A nanobody against a replicative DNA helicase

The target is a replicative DNA helicase from Bacillota, an enzyme that unwinds DNA for copying, and the sequence here may be a single domain of it. The site is mostly helical, with hydrophobic patches, a few acidic side chains and some adjoining loops.

Target sequence: MQYTDAEAALIGGLISTYFFQPAVSASLKDAYSRVLEHLHQNALTSSDLQQIRKAVNFLMPMCQANRQTQRELMGVNARTTALLNGSR

Starting nanobody: EVQLVESGGGVVQPGGSLRLSCAASGFTLRYITMYWYRQAAGIERELIARISIRDRKYYVDSVKGRFTISRDNSENTMYLQMNSLRAEDTGLYYCAKRDYFRPGPDGNIWGQGTLVTVSS

Backbone model:
Amino acid sequence: MQYTDAEAALIGGLISTYFFQPAVSASLKDAYSRVLEHLHQNALTSSDLQQIRKAVNFLMPMCQANRQTQRELMGVNARTTALLNGSR
Amino acid sequence: EVQLVESGGGVVQPGGSLRLSCAASGFTLRYITMYWYRQAAGIERELIARISIRDRKYYVDSVKGRFTISRDNSENTMYLQMNSLRAEDTGLYYCAKRDYFRPGPDGNIWGQGTLVTVSS
Repeated sequence: MQYTDAEAALIGGLISTYFFQPAVSASLKDAYSRVLEHLHQNALTSSDLQQIRKAVNFLMPMCQANRQTQRELMGVNARTTALLNGSR
Repeated sequence: EVQLVESGGGVVQPGGSLRLSCAASGFTLRYITMYWYRQAAGIERELIARISIRDRKYYVDSVKGRFTISRDNSENTMYLQMNSLRAEDTGLYYCAKRDYFRPGPDGNIWGQGTLVTVSS
């Protein structure tokens, strides 16, 4: 079980847009660079999934004016939970 | 600030080739879906190519086999290689990315466009 291509693209796009801005600390950029590379390689760990959930929950209020993005992020959160449960 | 800048447009004879570039700033393009659109005079913009995560690619039927989308992550730049150009390929070419935060039908972030003219 893994994210769909659409889910992975959304996660990648949101994280790449927000967390790689100049104001974001180098350590946080490094952490999310590793997560996104694992996503790109289809090699997410449980730690990566936890970090994706944190990022999505942080970014979802910023997407409140975009109902399509909100609906898609709810789907991502459900998928993340399923993936974490499957990795036990 | 997110910006996209297209370049590489020009005048070319039918059957010729051009390579368009889309330089990205304010985000890392490696992990997101990027688009090429074109707009002929008097017509709405048309999606022609898309590259998504893991470099999965889509092309509209009219350009399949002639156009190739790609990206160079070290230069944060996307490309459109256009071969076997036809008069019908004439138009303004735009790169775009989705604006995840802003609603509405124009939910993309766009470059300014680069003009491609295919004429004898």

Numbering runs sequentially along each chain, not by an antibody scheme. Nothing here is measured: the structures are predicted, and each effect on binding is a model's judgment of the interface. Every trial makes replacements in the binder, starting from the best design so far, which we call the reference.

We begin with F27S and I32N in CDR1. F27 only grazes target S16 and T17, while I32 rests on target G13. The model finds the pair about as likely to bind, so the reference stays. S27 and N32 hydrogen bond to target T17 and S16 respectively, but binder K97 loses its bond to T17, perhaps making an even trade.

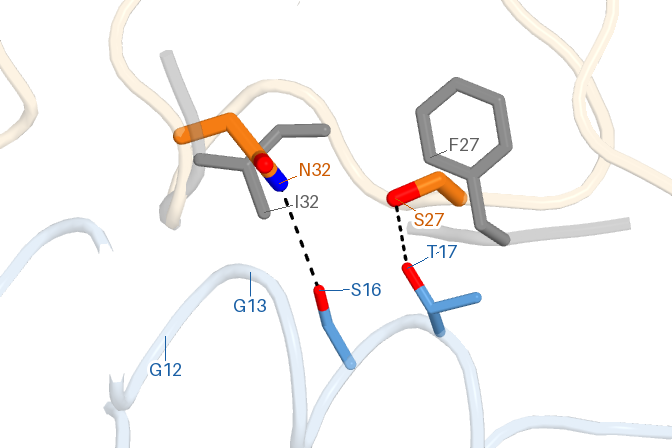
F27S and I32N near target G13, S16 and T17, with old side chains gray, new ones orange and target residues blue. In every panel, a dashed line is a polar contact in that particular model; the text goes by what most predictions agree on, which may be fewer bonds.

The second trial combines I53L in CDR2 with F101A in CDR3. I53 sits against target A8, A9, L39 and H40, and F101 against target L14, M62 and C63. This design is more likely to bind, by the model, and becomes the reference. L53 keeps the contacts with A8 and L39, while A101 hardly reaches the target. Thinner contacts don't explain a gain, and neither replacement can be credited alone.

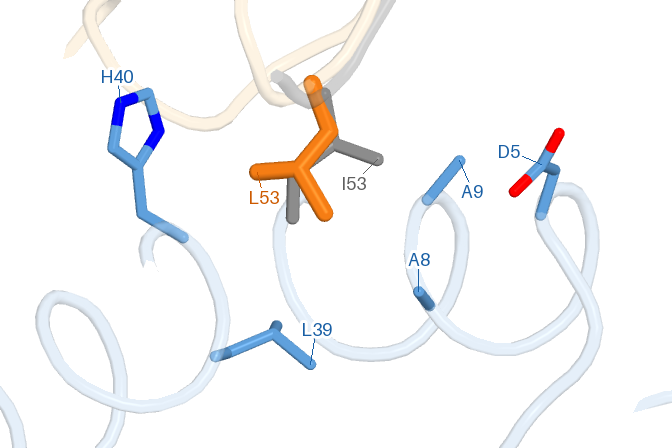
I53L beside target A8, A9, L39 and H40.

Next come R54F in CDR2 and P103Y in CDR3. R54 hydrogen bonds to the target backbone at L39 and H40 and lies against H40 and N42, while P103 touches target A65. Predicted binding becomes far less likely, and the model cannot place the binder with confidence. Phenylalanine cannot donate arginine's hydrogen bonds, though either replacement could be responsible.

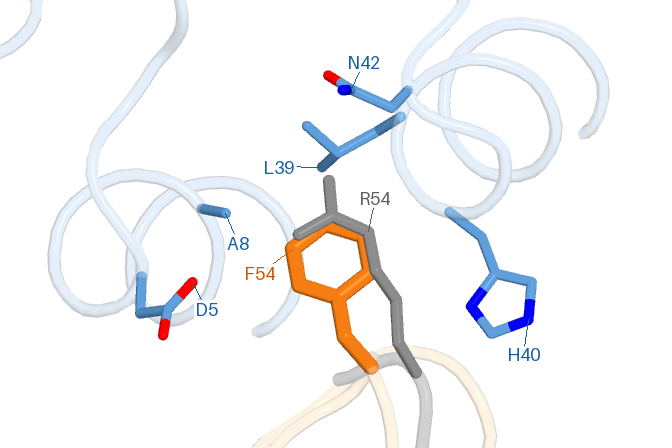
R54F beside target L39, H40 and N42.

Now take Y31R with D99S. Y31, in CDR1, lies across target L36, E37 and H40 and hydrogen bonds to E37, whereas D99, in CDR3, just brushes target N66. The model rates this variant far less likely to bind. With no reliable placement, there are no new contacts to read. Losing the aromatic ring is a plausible cause, but it isn't tested alone.

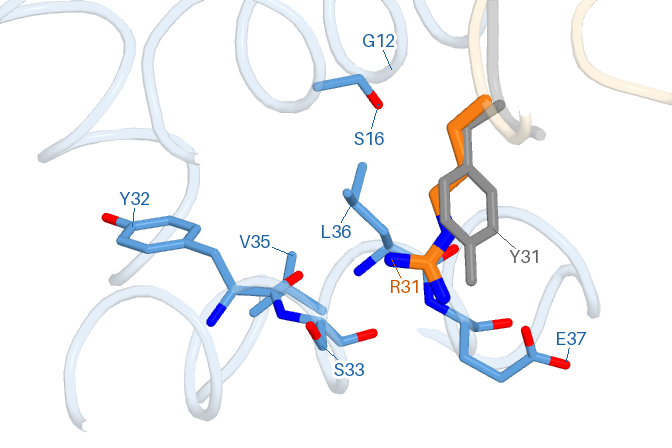
Y31R near target L36 and E37, with the variant laid onto the earlier design's pose.

The fifth trial is R54S, at the arginine that bonds to the backbone of target L39 and H40. By the model, binding is much less likely. Serine retains only a faint touch on H40, which suggests it is too short to reach those backbone groups.

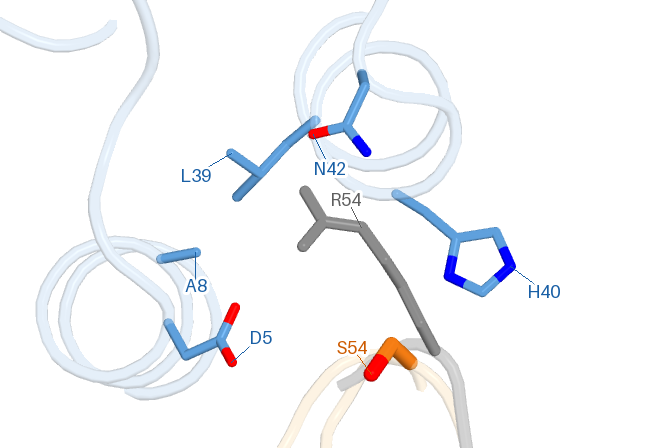
R54S beside target L39, H40 and N42.

Back in CDR1, T28I replaces a threonine that only skims target S16 and F20 in the reference. The model judges it more likely to bind, and we carry it forward. I28 packs against both residues and forms a backbone-to-backbone hydrogen bond with S16. Nearby, the backbone of binder G26 bonds to target Q21, and binder F27 settles on target T17. The larger hydrophobic side chain seems to seat this whole stretch of loop.

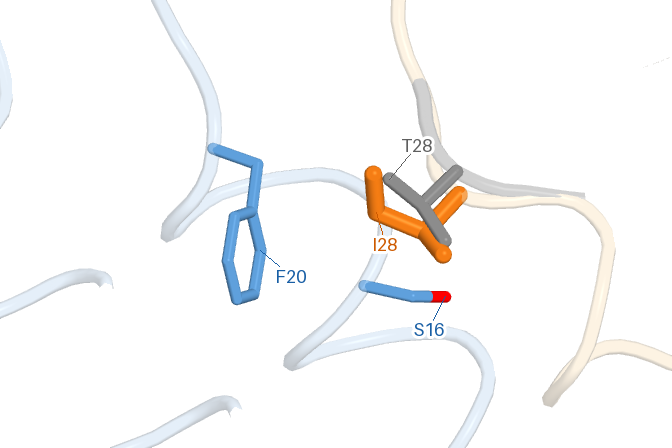
T28I beside target S16 and F20.

I28S then puts serine where that isoleucine meets target S16 and F20. Binding comes out less likely in the prediction. S28 scarcely contacts S16, and the neighboring contacts with target Q21 and T17 disappear too. This supports the idea that side-chain packing holds the loop's backbone in place.

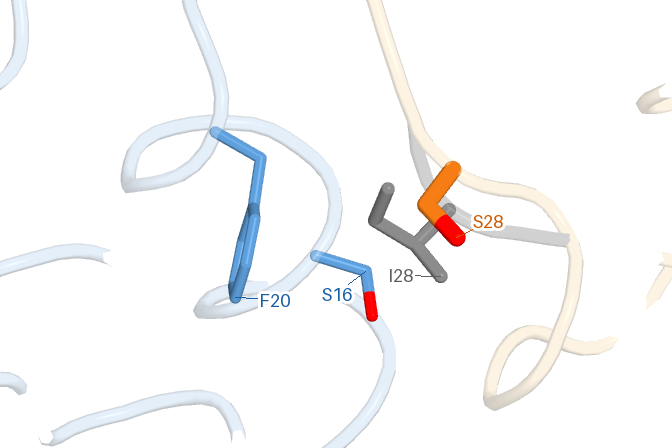
I28S beside target S16 and F20.

With R54N, an amide replaces the arginine lying along target L39, H40 and N42. The variant is far less likely to bind, according to the model. N54 only grazes H40, and binder R30 and Y31 lose some packing as well. Asparagine can donate hydrogen bonds, but probably not from so far away.

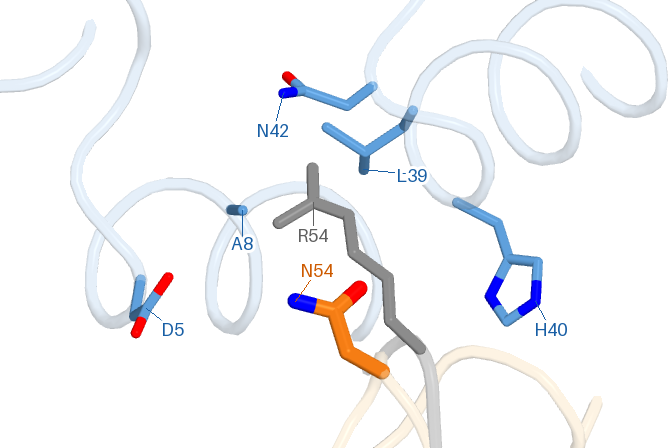
R54N beside target L39, H40 and N42.

One position over, L53A replaces the leucine nestled against target A8, L39 and H40. The computed likelihood of binding falls sharply. Alanine makes just a glancing contact with H40, and binder R30 and Y31 also stop packing on that histidine. This patch appears to need hydrophobic bulk, which may also help position CDR1.

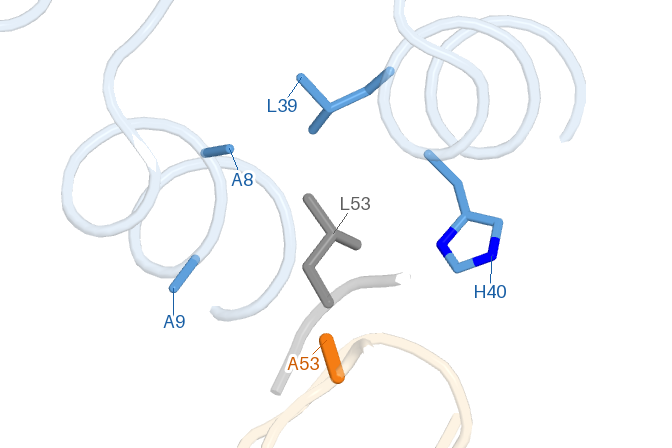
L53A beside target A8, A9, L39 and H40.

The tenth trial, R98Y, changes a CDR3 arginine that hydrogen bonds to target T69 and forms a salt bridge with target E72. The model calls it less likely to bind. Tyrosine makes neither interaction and merely brushes target N66, so the loss of the charge pair is a likely cause.

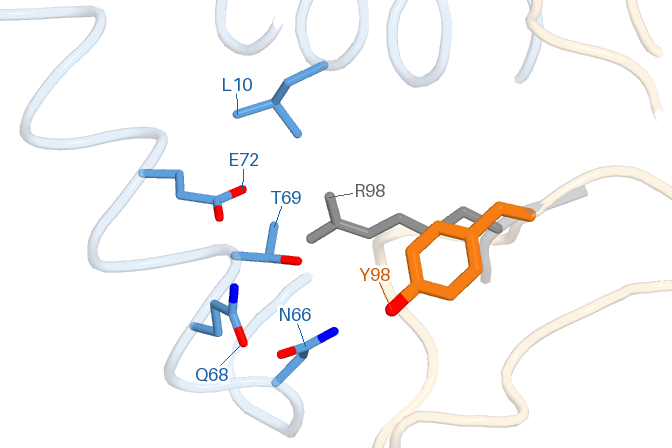
R98Y beside target N66, T69 and E72.

R54Q tries glutamine in place of the arginine that engages target L39, H40 and N42. Modelled binding is far less likely. Q54 keeps a bond to the L39 backbone and packs against H40, but loses the H40 hydrogen bonds and the N42 contact, while binder I28 loses its hold on target S16. Since serine, asparagine and glutamine all fall well short, the position seems to need arginine's reach, its charge or its several hydrogen bond donors.

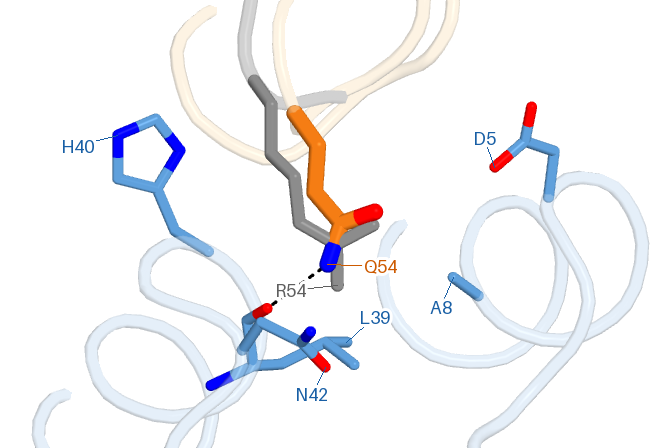
R54Q beside target L39, H40 and N42.

Consider I32D, which puts an acid where isoleucine rests on target G13. By the model, it is more likely to bind, and it becomes the reference. D32 still sits on G13, while binder Y31 gains packing on target G12 and binder L53 on target A9. No salt bridge to the target appears. Glycine leaves the helix backbone exposed, and a compact side chain may let the binder lie closer to it.

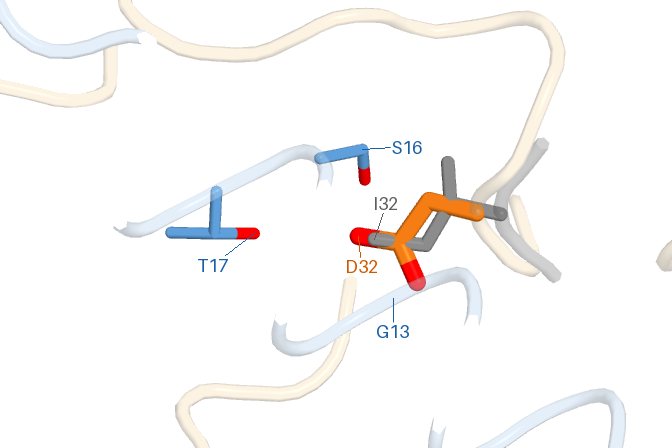
I32D beside target G13, S16 and T17.

The next trial pairs D32Q with P103F, changing the residues that touch target G13 and A65. The prediction is that binding is less likely. Q32 hydrogen bonds to target S16, T17 and the G13 backbone, and the backbone of F103 bonds to target N66. Yet the packing on target G12 and A9 goes, as does binder K97's bond to T17. Added hydrogen bonds may not repay a looser fit, although we can't separate the two replacements.

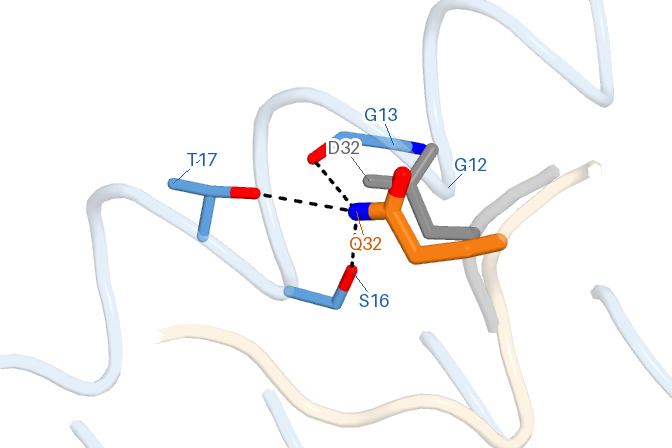
D32Q beside target G12, G13, S16 and T17.

A101L enlarges an alanine that lightly touches target Y18, M62, C63, A65 and N66. The model sees about the same chance of binding, so alanine stays. Leucine does pack against Y18, M62 and C63, which suggests that filling this space contributes little.

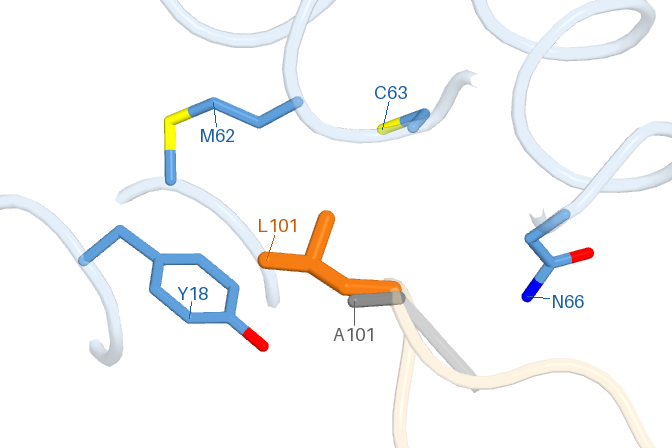
A101L beside target Y18, M62, C63 and N66.

Then we have Y31T with L53M. Y31 covers target G12, L36, E37 and H40 and bonds to E37, while L53 covers target A8, A9, L39 and H40. Together they make binding less likely, by the model. Methionine keeps leucine's partners. Threonine bonds to target S16 and, backbone to backbone, to G13, but of tyrosine's partners it keeps only L36. That points toward the missing ring without proving it responsible.

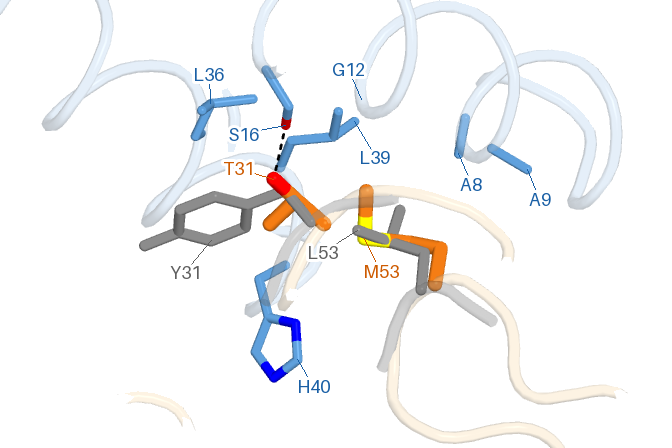
Y31T and L53M among target A8, A9, G12, S16, L36, L39 and H40.

D32F places an aromatic ring where aspartate meets target G13. The model finds this far less likely to bind. F32 still touches G13, and some contacts appear elsewhere, but binder G26 and I28 lose their backbone bonds to target Q21 and S16, and binder F27 leaves target T17. The ring probably props CDR1 away from the helix.

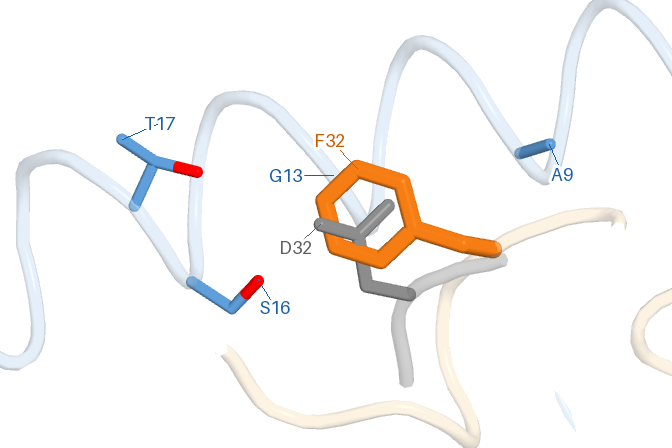
D32F beside target A9, G13, S16 and T17.

In CDR3, R102Q replaces an arginine whose backbone bonds to target N66. Predicted binding is essentially unchanged, and the reference stands. Q102 has no consistent contact, while binder P103 picks up packing on N66. This arginine's side chain appears dispensable.

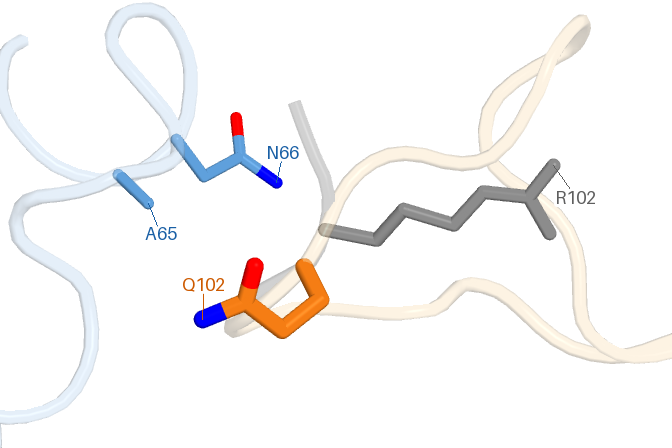
R102Q beside target A65 and N66.

R30K exchanges one positive residue for another in CDR1, where arginine forms a salt bridge with target E37 and leans on target H40. By the model, the variant is about as likely to bind, so we keep arginine. Lysine preserves both interactions, suggesting that either long, basic side chain serves.

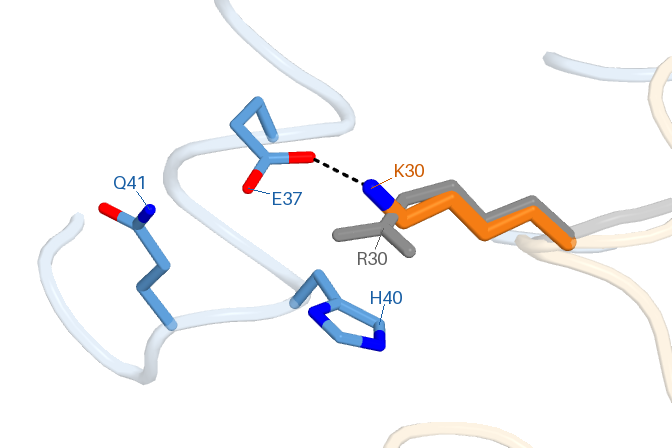
R30K beside target E37, H40 and Q41.

G26L adds a side chain to the glycine whose backbone bonds to target Q21. The computed chance of binding barely moves, and the replacement is not kept. L26 retains the bond and adds packing on target P22, a contact that seems to be worth little.

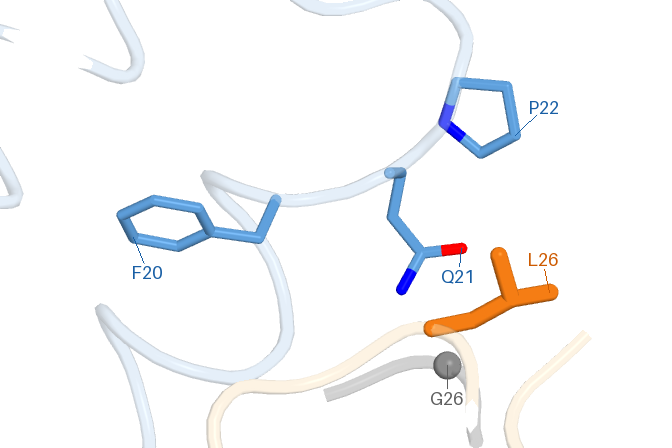
G26L beside target F20, Q21 and P22.

The best design is therefore the reference from the twelfth trial, carrying T28I, I32D, I53L and F101A. The model rates it far more likely to bind than the starting nanobody and predicts its interface with confidence.

Final sequence: EVQLVESGGGVVQPGGSLRLSCAASGFILRYDTMYWYRQAAGIERELIARISLRDRKYYVDSVKGRFTISRDNSENTMYLQMNSLRAEDTGLYYCAKRDYARPGPDGNIWGQGTLVTVSS

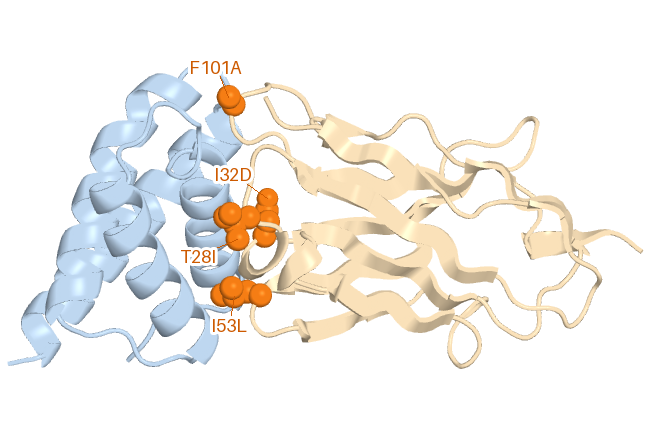
The whole final complex, with the target pale blue, the binder pale orange and the side chains at T28I, I32D, I53L and F101A as orange spheres.

So what does this target want from a binder? In CDR2, the predictions favor arginine at 54, reaching the backbone of target L39 and H40, beside a sizeable hydrophobic residue such as leucine at 53. In CDR1, they favor isoleucine at 28 against target S16 and F20, and a compact aspartate at 32 over target G13. Tyrosine at 31 looks worth keeping, though it is only ever replaced alongside another residue, and either arginine or lysine at 30 can pair with target E37. In CDR3, they favor arginine at 98 for target T69 and E72. Binder Y100 also packs broadly on the target, but its importance is untested.

Binder positions 26, 101 and 102 tolerate the single replacements tried, and extra packing at 26 or 101 brings no predicted gain. What the predictions advise against is shortening the arginine at 54, trimming the hydrophobic side chains at 28 or 53, giving up the salt bridge at 98, or putting a bulky ring at 32.